# Reshaping a minibinder against an Anaeromyxobacter histidine kinase domain

The target is a protein from Anaeromyxobacter containing a signal transduction histidine kinase dimerisation/phosphoacceptor domain, and the sequence used may cover only part of it. Its site spans helices and neighbouring loops, mixing charged, polar and hydrophobic side chains.

Target sequence: MIVSDRQQPRGAEGGGAGASPGEKSADRGSFLGFVAHEMRNPLSTALWSAELLARLAPEDRAGPRGEKLSNMCLRALQRLRLLVEDHFLAERLGVDGIPFRSDAVPVREMLEQVAGKLGVEAKLAVDETLAVRADRGLLERVLDALLAVASHGKSPVHIDAQRSGETVTLTLRGAPPAPGALEMPHKGTPSDPTGRALALHMAVQVAQALGGTLTAPAEAYLLTLPLAPAPGGP

Starting binder, 78 residues: MSAEERKARRQRKMEELFDTYSDGDPEVDEEFRRAISELDYLEDPELQDFSEEEREEKMERVIEEVEEFLEERERRNR

The two are predicted to dock like this:
Amino acid sequence: MIVSDRQQPRGAEGGGAGASPGEKSADRGSFLGFVAHEMRNPLSTALWSAELLARLAPEDRAGPRGEKLSNMCLRALQRLRLLVEDHFLAERLGVDGIPFRSDAVPVREMLEQVAGKLGVEAKLAVDETLAVRADRGLLERVLDALLAVASHGKSPVHIDAQRSGETVTLTLRGAPPAPGALEMPHKGTPSDPTGRALALHMAVQVAQALGGTLTAPAEAYLLTLPLAPAPGGP
Amino acid sequence: MSAEERKARRQRKMEELFDTYSDGDPEVDEEFRRAISELDYLEDPELQDFSEEEREEKMERVIEEVEEFLEERERRNR
């Protein structure tokens, strides 16, 4: 690690353009209500399955019924862990941000890595030399969330990347975004046991922290990030 | 029938459905997670303003939805 172009995110208020102080406070209370409800769901499932498991006779606990209940409990706890991690990241970025690196990240390579990790079939129309200015770990989390949502019940996910001046826009087409999918969650937001709303909210916050945007027009997700210069000069 | 007895009956019904139909299929597991969470929410009168009659009706509907889901899945898999 010689020199990285480290940038601190600025102005949590910048992400909420147009909101007055009173509205931001009410929005945060409504958001926390949503998070509490989203965590309650996997917690309820884990408790239900654990309580049944505890009531089983030893021979049933060791058999297929015990296996079913143990698996349900484990998956619920894994879901809860992911919700907690997404919430903490979104909160840290919203308060004063966290330190992050600013590197040239090759877009095609990153997409192949994330799609492979998720087991998602993706068709990429992305130039191998195209790069964005981003923290690699934070970008990975954004793409993970987007590919997971775009691939729900739809395969393959089609992704292209277009340069426009000093920005790059990634367009992800698969399962179409729900109306209001990128809005800050609130207590009226429909519950989703897979946690897509919180993950997408985290993704919006990270995109803004990286100097870009995430939007969902015209049946696709559009992620815009700063262009990183190609290495190797003119 | 007391509220405690109705709760126990719903619990037994959900256990019977789970024992009969849960087979590791993620789609089935997701339906059970949805239903378990909704029943837990509805059982706690501090979490909403529904009357007891409304809560009972909604909880019966949750179980019916599980049964409808499982019947439709069985029809697709025959």

Nothing here was measured: all structures were predicted, and all binding outcomes were inferred from them. The starting binder had no reliably predicted position on the target. Each mutant was built on, and compared with, the best design so far.

## Mutant 1: p.Ile36Met

When p.Ile36Met was introduced, predicted binding weakened. This change in the binder's second helix replaced a branched hydrophobic side chain with a flexible one. Neither version docked convincingly, so contacts could not explain the difference.

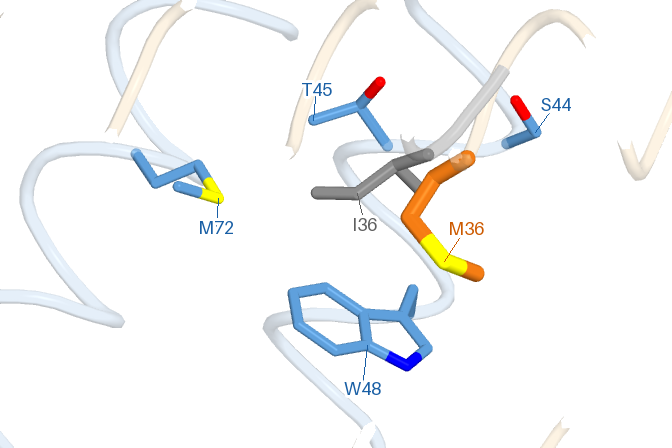
Binder p.Ile36Met with target Ser44, Thr45, Trp48 and Met72; in close-ups, the old side chain is gray, the new one orange and the target blue. These views use one predicted model apiece and draw its polar contacts as dashes; a bond that most other predictions lack is treated as absent in the text.

## Mutant 2: p.Ser37Tyr

After p.Ser37Tyr, modelled binding deteriorated. A large aromatic ring replaced a small polar side chain in the second helix, but the placement stayed too uncertain to interpret.

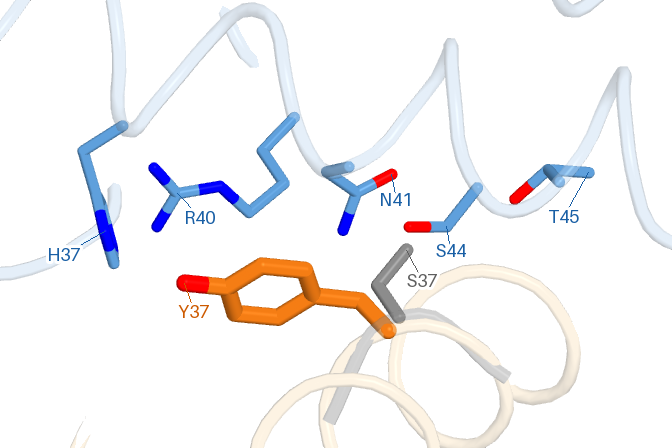
Binder p.Ser37Tyr with target His37, Arg40, Asn41, Ser44 and Thr45.

## Mutant 3: p.Glu15Lys

The computed effect of p.Glu15Lys on binding was negative. It reversed a charge in the first helix, again without a dependable pose to show why.

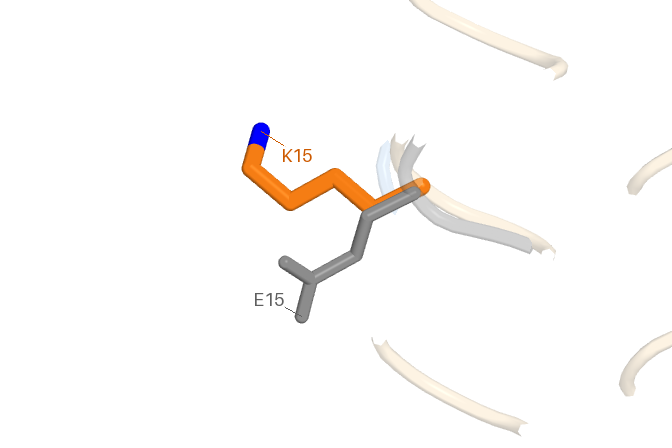
Binder p.Glu15Lys, with the old binder laid onto the new pose and no target residue near enough to draw.

## Mutant 4: p.Asp29Arg and p.Asp40Glu

With p.Asp29Arg and p.Asp40Glu in place, expected binding fell. One second-helix acid became basic and another grew longer. Docking remained unresolved, and the starting binder was kept.

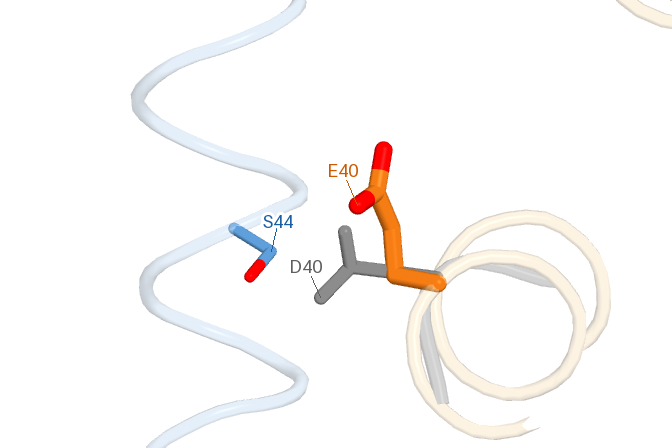
Binder p.Asp40Glu with target Ser44, the old binder laid onto the new pose.

## Mutant 5: p.Lys7Arg, p.Ser22Gly, p.Pro26Trp and p.Ser37Gly

After these four changes, the predicted interface was plausibly far more stable, and a credible pose emerged. The binder's loop residue Gly22 made a backbone hydrogen bond to target Lys68. In the second helix, Trp26 grazed target Thr194, and Gly37 lay lightly against target Arg40, Asn41 and Ser44. First-helix Arg7 made no lasting contact.

Glycine may have freed the loop and let the helix approach closely, but no change was tested alone. All four were carried forward.

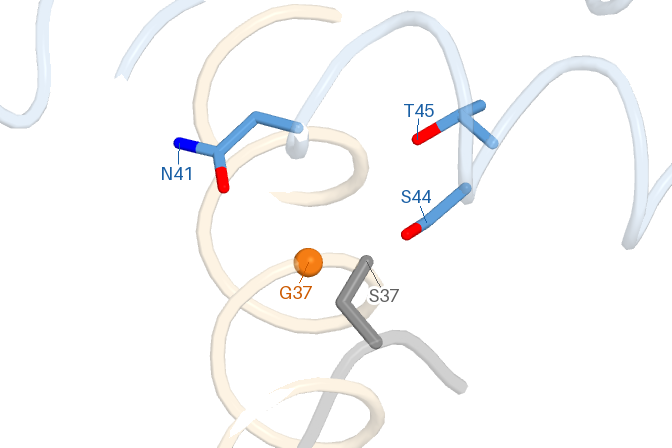
Binder p.Ser37Gly with target Asn41, Ser44 and Thr45.

## Mutant 6: p.Gly37Phe, p.Gln48Asn, p.Asp49Asn and p.Arg76Glu

When these changes were introduced, predicted binding weakened sharply and the pose became unreliable. The binder's loop residues Gln48 and Asp49 and third-helix Arg76 had made no persistent target contacts. That made crowding by Phe37, where glycine had sat close to the target, a reasonable but unproven explanation.

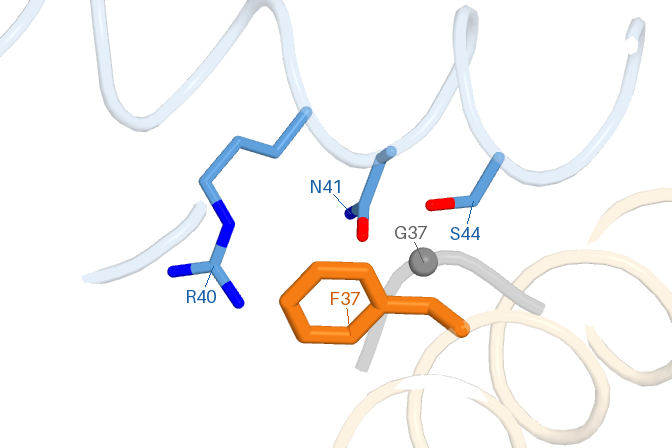
Binder p.Gly37Phe with target Arg40, Asn41 and Ser44.

## Mutant 7: p.Arg33His

After p.Arg33His, modelled binding improved. In the second helix, Arg33 had rested against target Pro42, Thr45, Ala76 and Arg79, bringing positive charges together. His33 kept the first three contacts, added target Asn41 and hydrogen-bonded to Thr45. Binder Glu30 also gained contact with target Thr194.

The shorter, mostly neutral histidine probably relieved repulsion while supplying a polar partner. It was retained.

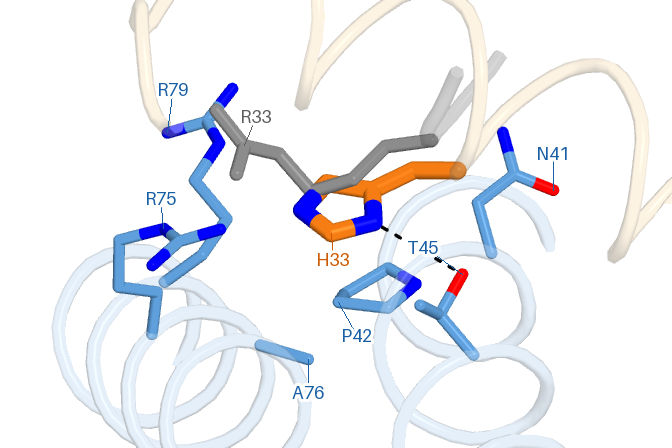
Binder p.Arg33His with target Asn41, Pro42, Thr45, Arg75, Ala76 and Arg79.

## Mutant 8: p.Phe18Leu, p.Glu27Asp, p.Glu30Ile and p.Asn77Leu

Against the best design so far, these changes computed as unfavorable for binding. First-helix Phe18 had nestled among target Trp48, Lys68, Leu69 and Met72, whereas the smaller Leu18 reached only Met72. Ile30 still touched target Arg79 but could not form glutamate's salt bridge. Binder Asp27 leaned on target His152, while Leu77 lost asparagine's faint contact with target Lys154.

The binder's Gly22 and His33 hydrogen bonds also disappeared. New contacts, including a salt bridge from binder Asp23 to target Lys68, apparently did not compensate.

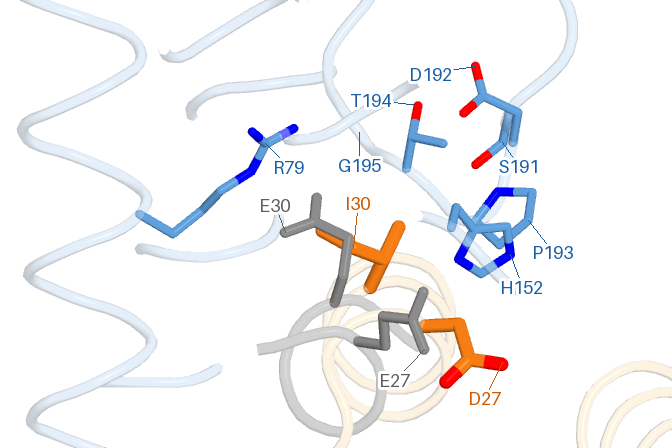
Binder p.Glu30Ile and p.Glu27Asp with target Arg79, His152 and Ser191 through Gly195.

## Mutant 9: p.Glu30Arg

With p.Glu30Arg in place, expected binding fell. Arg30 hydrogen-bonded to the backbone of target Asp192 and lay against Pro193 and Gly195. However, the salt bridge to target Arg79 was gone, as was binder His33's hydrogen bond, suggesting that this second-helix position needed its negative charge.

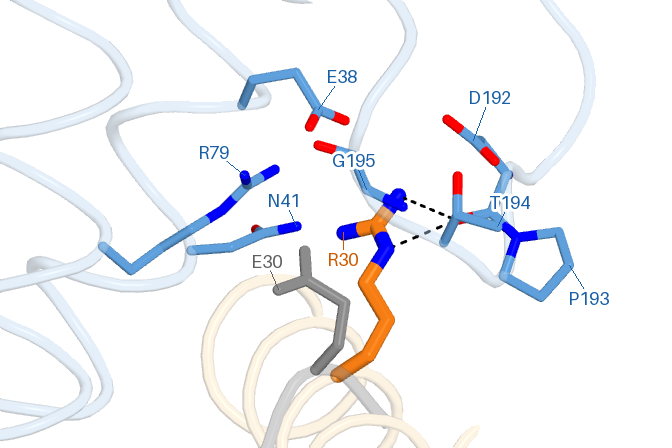
Binder p.Glu30Arg with target Glu38, Asn41, Arg79 and Asp192 through Gly195.

## Mutant 10: p.Glu15Thr, p.Asp19Ser, p.Asp29Tyr and p.Asn77Gln

After these changes, the predicted interface was plausibly far less stable, with no trustworthy pose. Binder Glu15 had formed salt bridges with target Arg55 and Arg65, binder Asp19 with Arg65, and binder Asp29 with Arg75. Third-helix Asn77 had only brushed the target. Neutralizing the acids probably removed important attraction, though their individual shares were unknown.

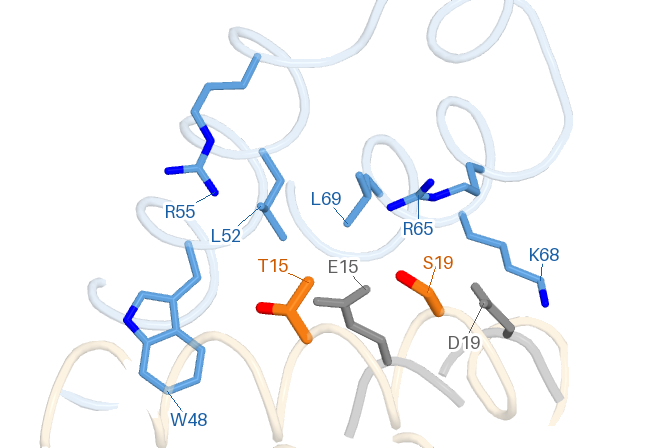
Binder p.Glu15Thr and p.Asp19Ser with target Trp48, Leu52, Arg55, Arg65, Lys68 and Leu69.

## Mutant 11: p.Glu30Lys

When p.Glu30Lys was introduced, predicted binding weakened. Lys30 touched target Asp192, and binder Trp26 gained packing against target Arg79, Pro193 and Gly195. Yet, as with isoleucine and arginine here, both the Arg79 salt bridge and binder His33's hydrogen bond were lost. Glutamate may therefore have helped position its neighbour too.

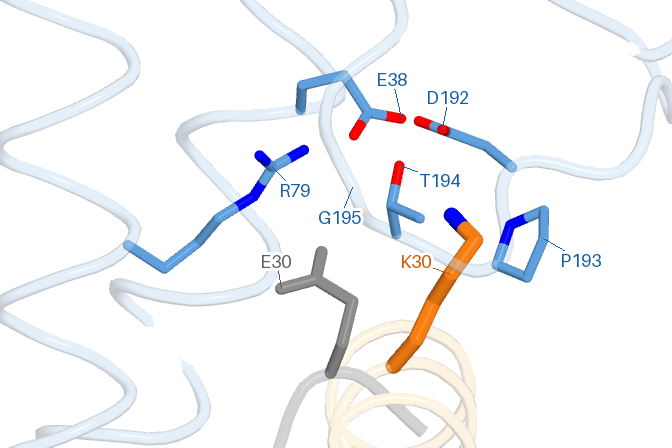
Binder p.Glu30Lys with target Glu38, Arg79 and Asp192 through Gly195.

## Mutant 12: p.Glu27Arg and p.Ile36His

After p.Glu27Arg and p.Ile36His, modelled binding improved. Binder Glu27 had only skimmed target His152, Gly153 and Lys154, whereas Arg27 hydrogen-bonded to the backbone of target Leu118 and Gly119. Arginine's long reach and hydrogen-bond donors suit backbone carbonyls. His36 kept isoleucine's contacts with target Ser44, Thr45 and Trp48. Neither second-helix change was isolated, and both were carried forward.

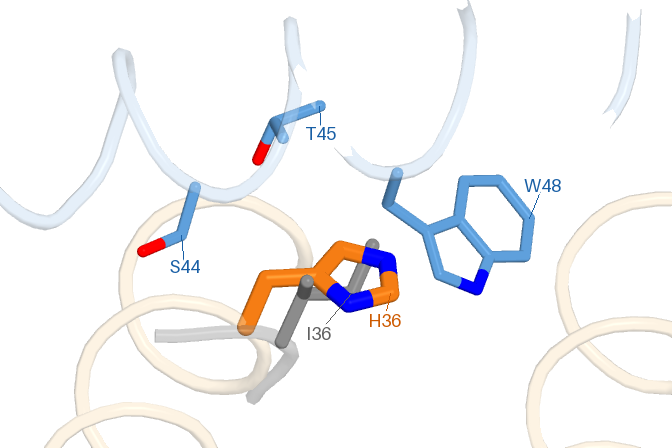
Binder p.Ile36His with target Ser44, Thr45 and Trp48.

## Mutant 13: p.Phe32Gln and p.Glu38Pro

The computed effect of p.Phe32Gln with p.Glu38Pro on binding was strongly negative, and docking became uncertain. Binder Phe32 had packed against target Met72, and binder Glu38 had hydrogen-bonded to target His37. Glutamine offered less hydrophobic surface, while proline could not make that side-chain bond and may have distorted the second helix.

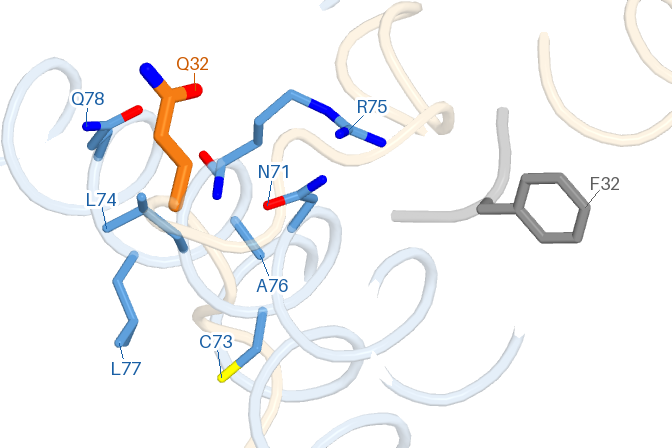
Binder p.Phe32Gln, laid onto the earlier design's pose, with target Asn71 and Cys73 through Gln78.

## Mutant 14: p.Phe32Tyr and p.Glu38Gly

With p.Phe32Tyr and p.Glu38Gly in place, expected binding fell steeply, leaving no reliable pose. Tyrosine kept the ring that had met target Met72 but added a polar hydroxyl. Glycine removed the side chain that had reached target His37 and may have loosened the helix. Either could have been responsible.

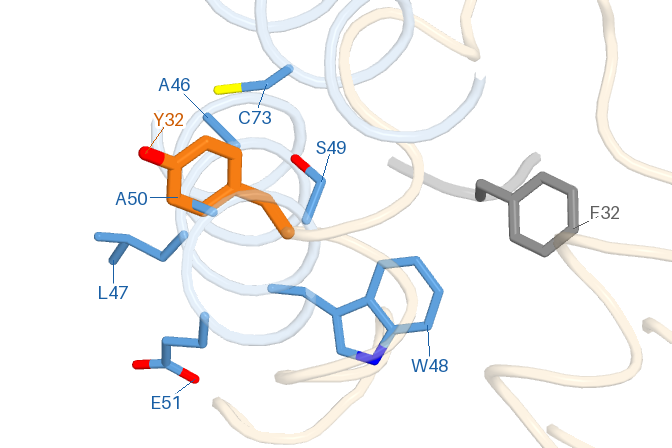
Binder p.Phe32Tyr, laid onto the earlier design's pose, with target Ala46 through Glu51 and Cys73.

## Mutant 15: p.His33Thr, p.Arg34Glu, p.His36Leu and p.Tyr41Phe

After these second-helix changes, the predicted interface was plausibly much less stable. Thr33 lacked histidine's hydrogen bond to target Thr45, Leu36 lost target Ser44, and Phe41 shifted from target Arg40 to His37. Glu34 left target Ser191 and bonded with Asn41 and Arg79, but approached the like charge of target Glu38.

Binder Phe18 and Asp19 also lost their backbone bonds to target Lys68. These scattered losses seemingly outweighed the gains, which included new contacts with target Arg75.

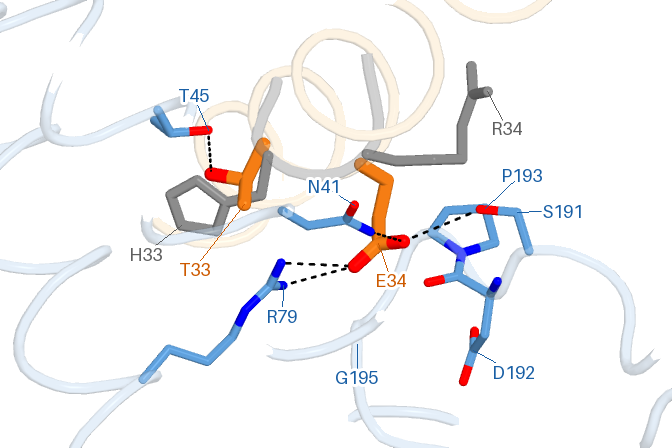
Binder p.His33Thr and p.Arg34Glu with target Asn41, Thr45, Arg79, Ser191, Asp192, Pro193 and Gly195.

## Mutant 16: p.Phe32Tyr and p.Asp40Asn

When p.Phe32Tyr and p.Asp40Asn were introduced, predicted binding weakened greatly. Neither new residue held a stable contact, so the packing against target Met72 and the hydrogen bond to target Ser44 vanished. Binder Gln11 and Arg34 also lost target Trp48 and Ser191, respectively. Every replacement of binder Phe32 had fared poorly, though always alongside another change.

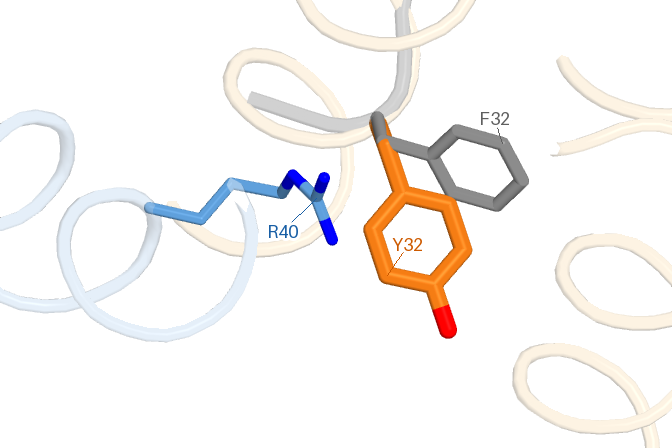
Binder p.Phe32Tyr with target Arg40, the old binder laid onto the new pose.

## The final design

Mutant 12 was the best overall, with a confidently modelled interface and far better predicted binding than the start. It carried p.Lys7Arg, p.Ser22Gly, p.Pro26Trp, p.Glu27Arg, p.Arg33His, p.Ile36His and p.Ser37Gly.

Final sequence: MSAEERRARRQRKMEELFDTYGDGDWRVDEEFHRAHGELDYLEDPELQDFSEEEREEKMERVIEEVEEFLEERERRNR

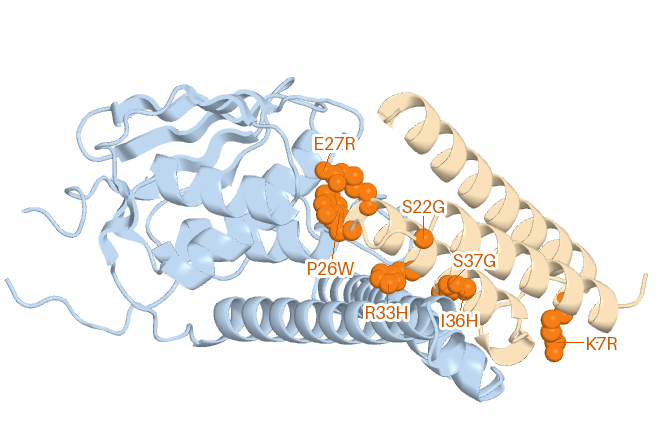
The whole final complex, with the target pale blue, the binder pale orange and side chains differing from the start as orange spheres.

## What this target wants from a binder

The predictions favored acids at binder positions 15, 19, 29 and 30, facing the target's arginines, and phenylalanines at 18 and 32, against the hydrophobic patch around target Met72. The clearest evidence, from single changes, supported Glu30 and His33 near target Arg79.

In the favored model, binder Trp26 packed against target Leu118, Ala148, Thr194 and Arg196, while binder Arg27 reached loop backbone. Binder Gln11, Gly22, Glu38 and Asp40 supplied further hydrogen bonds, and His36 lay against target Trp48.

The predictions disfavored positive charge at binder positions 30 and 33. More tentatively, they argued against bulk at 37, a smaller side chain at 18, added polarity at 32, helix-breaking residues at 38 and neutralizing the interface acids.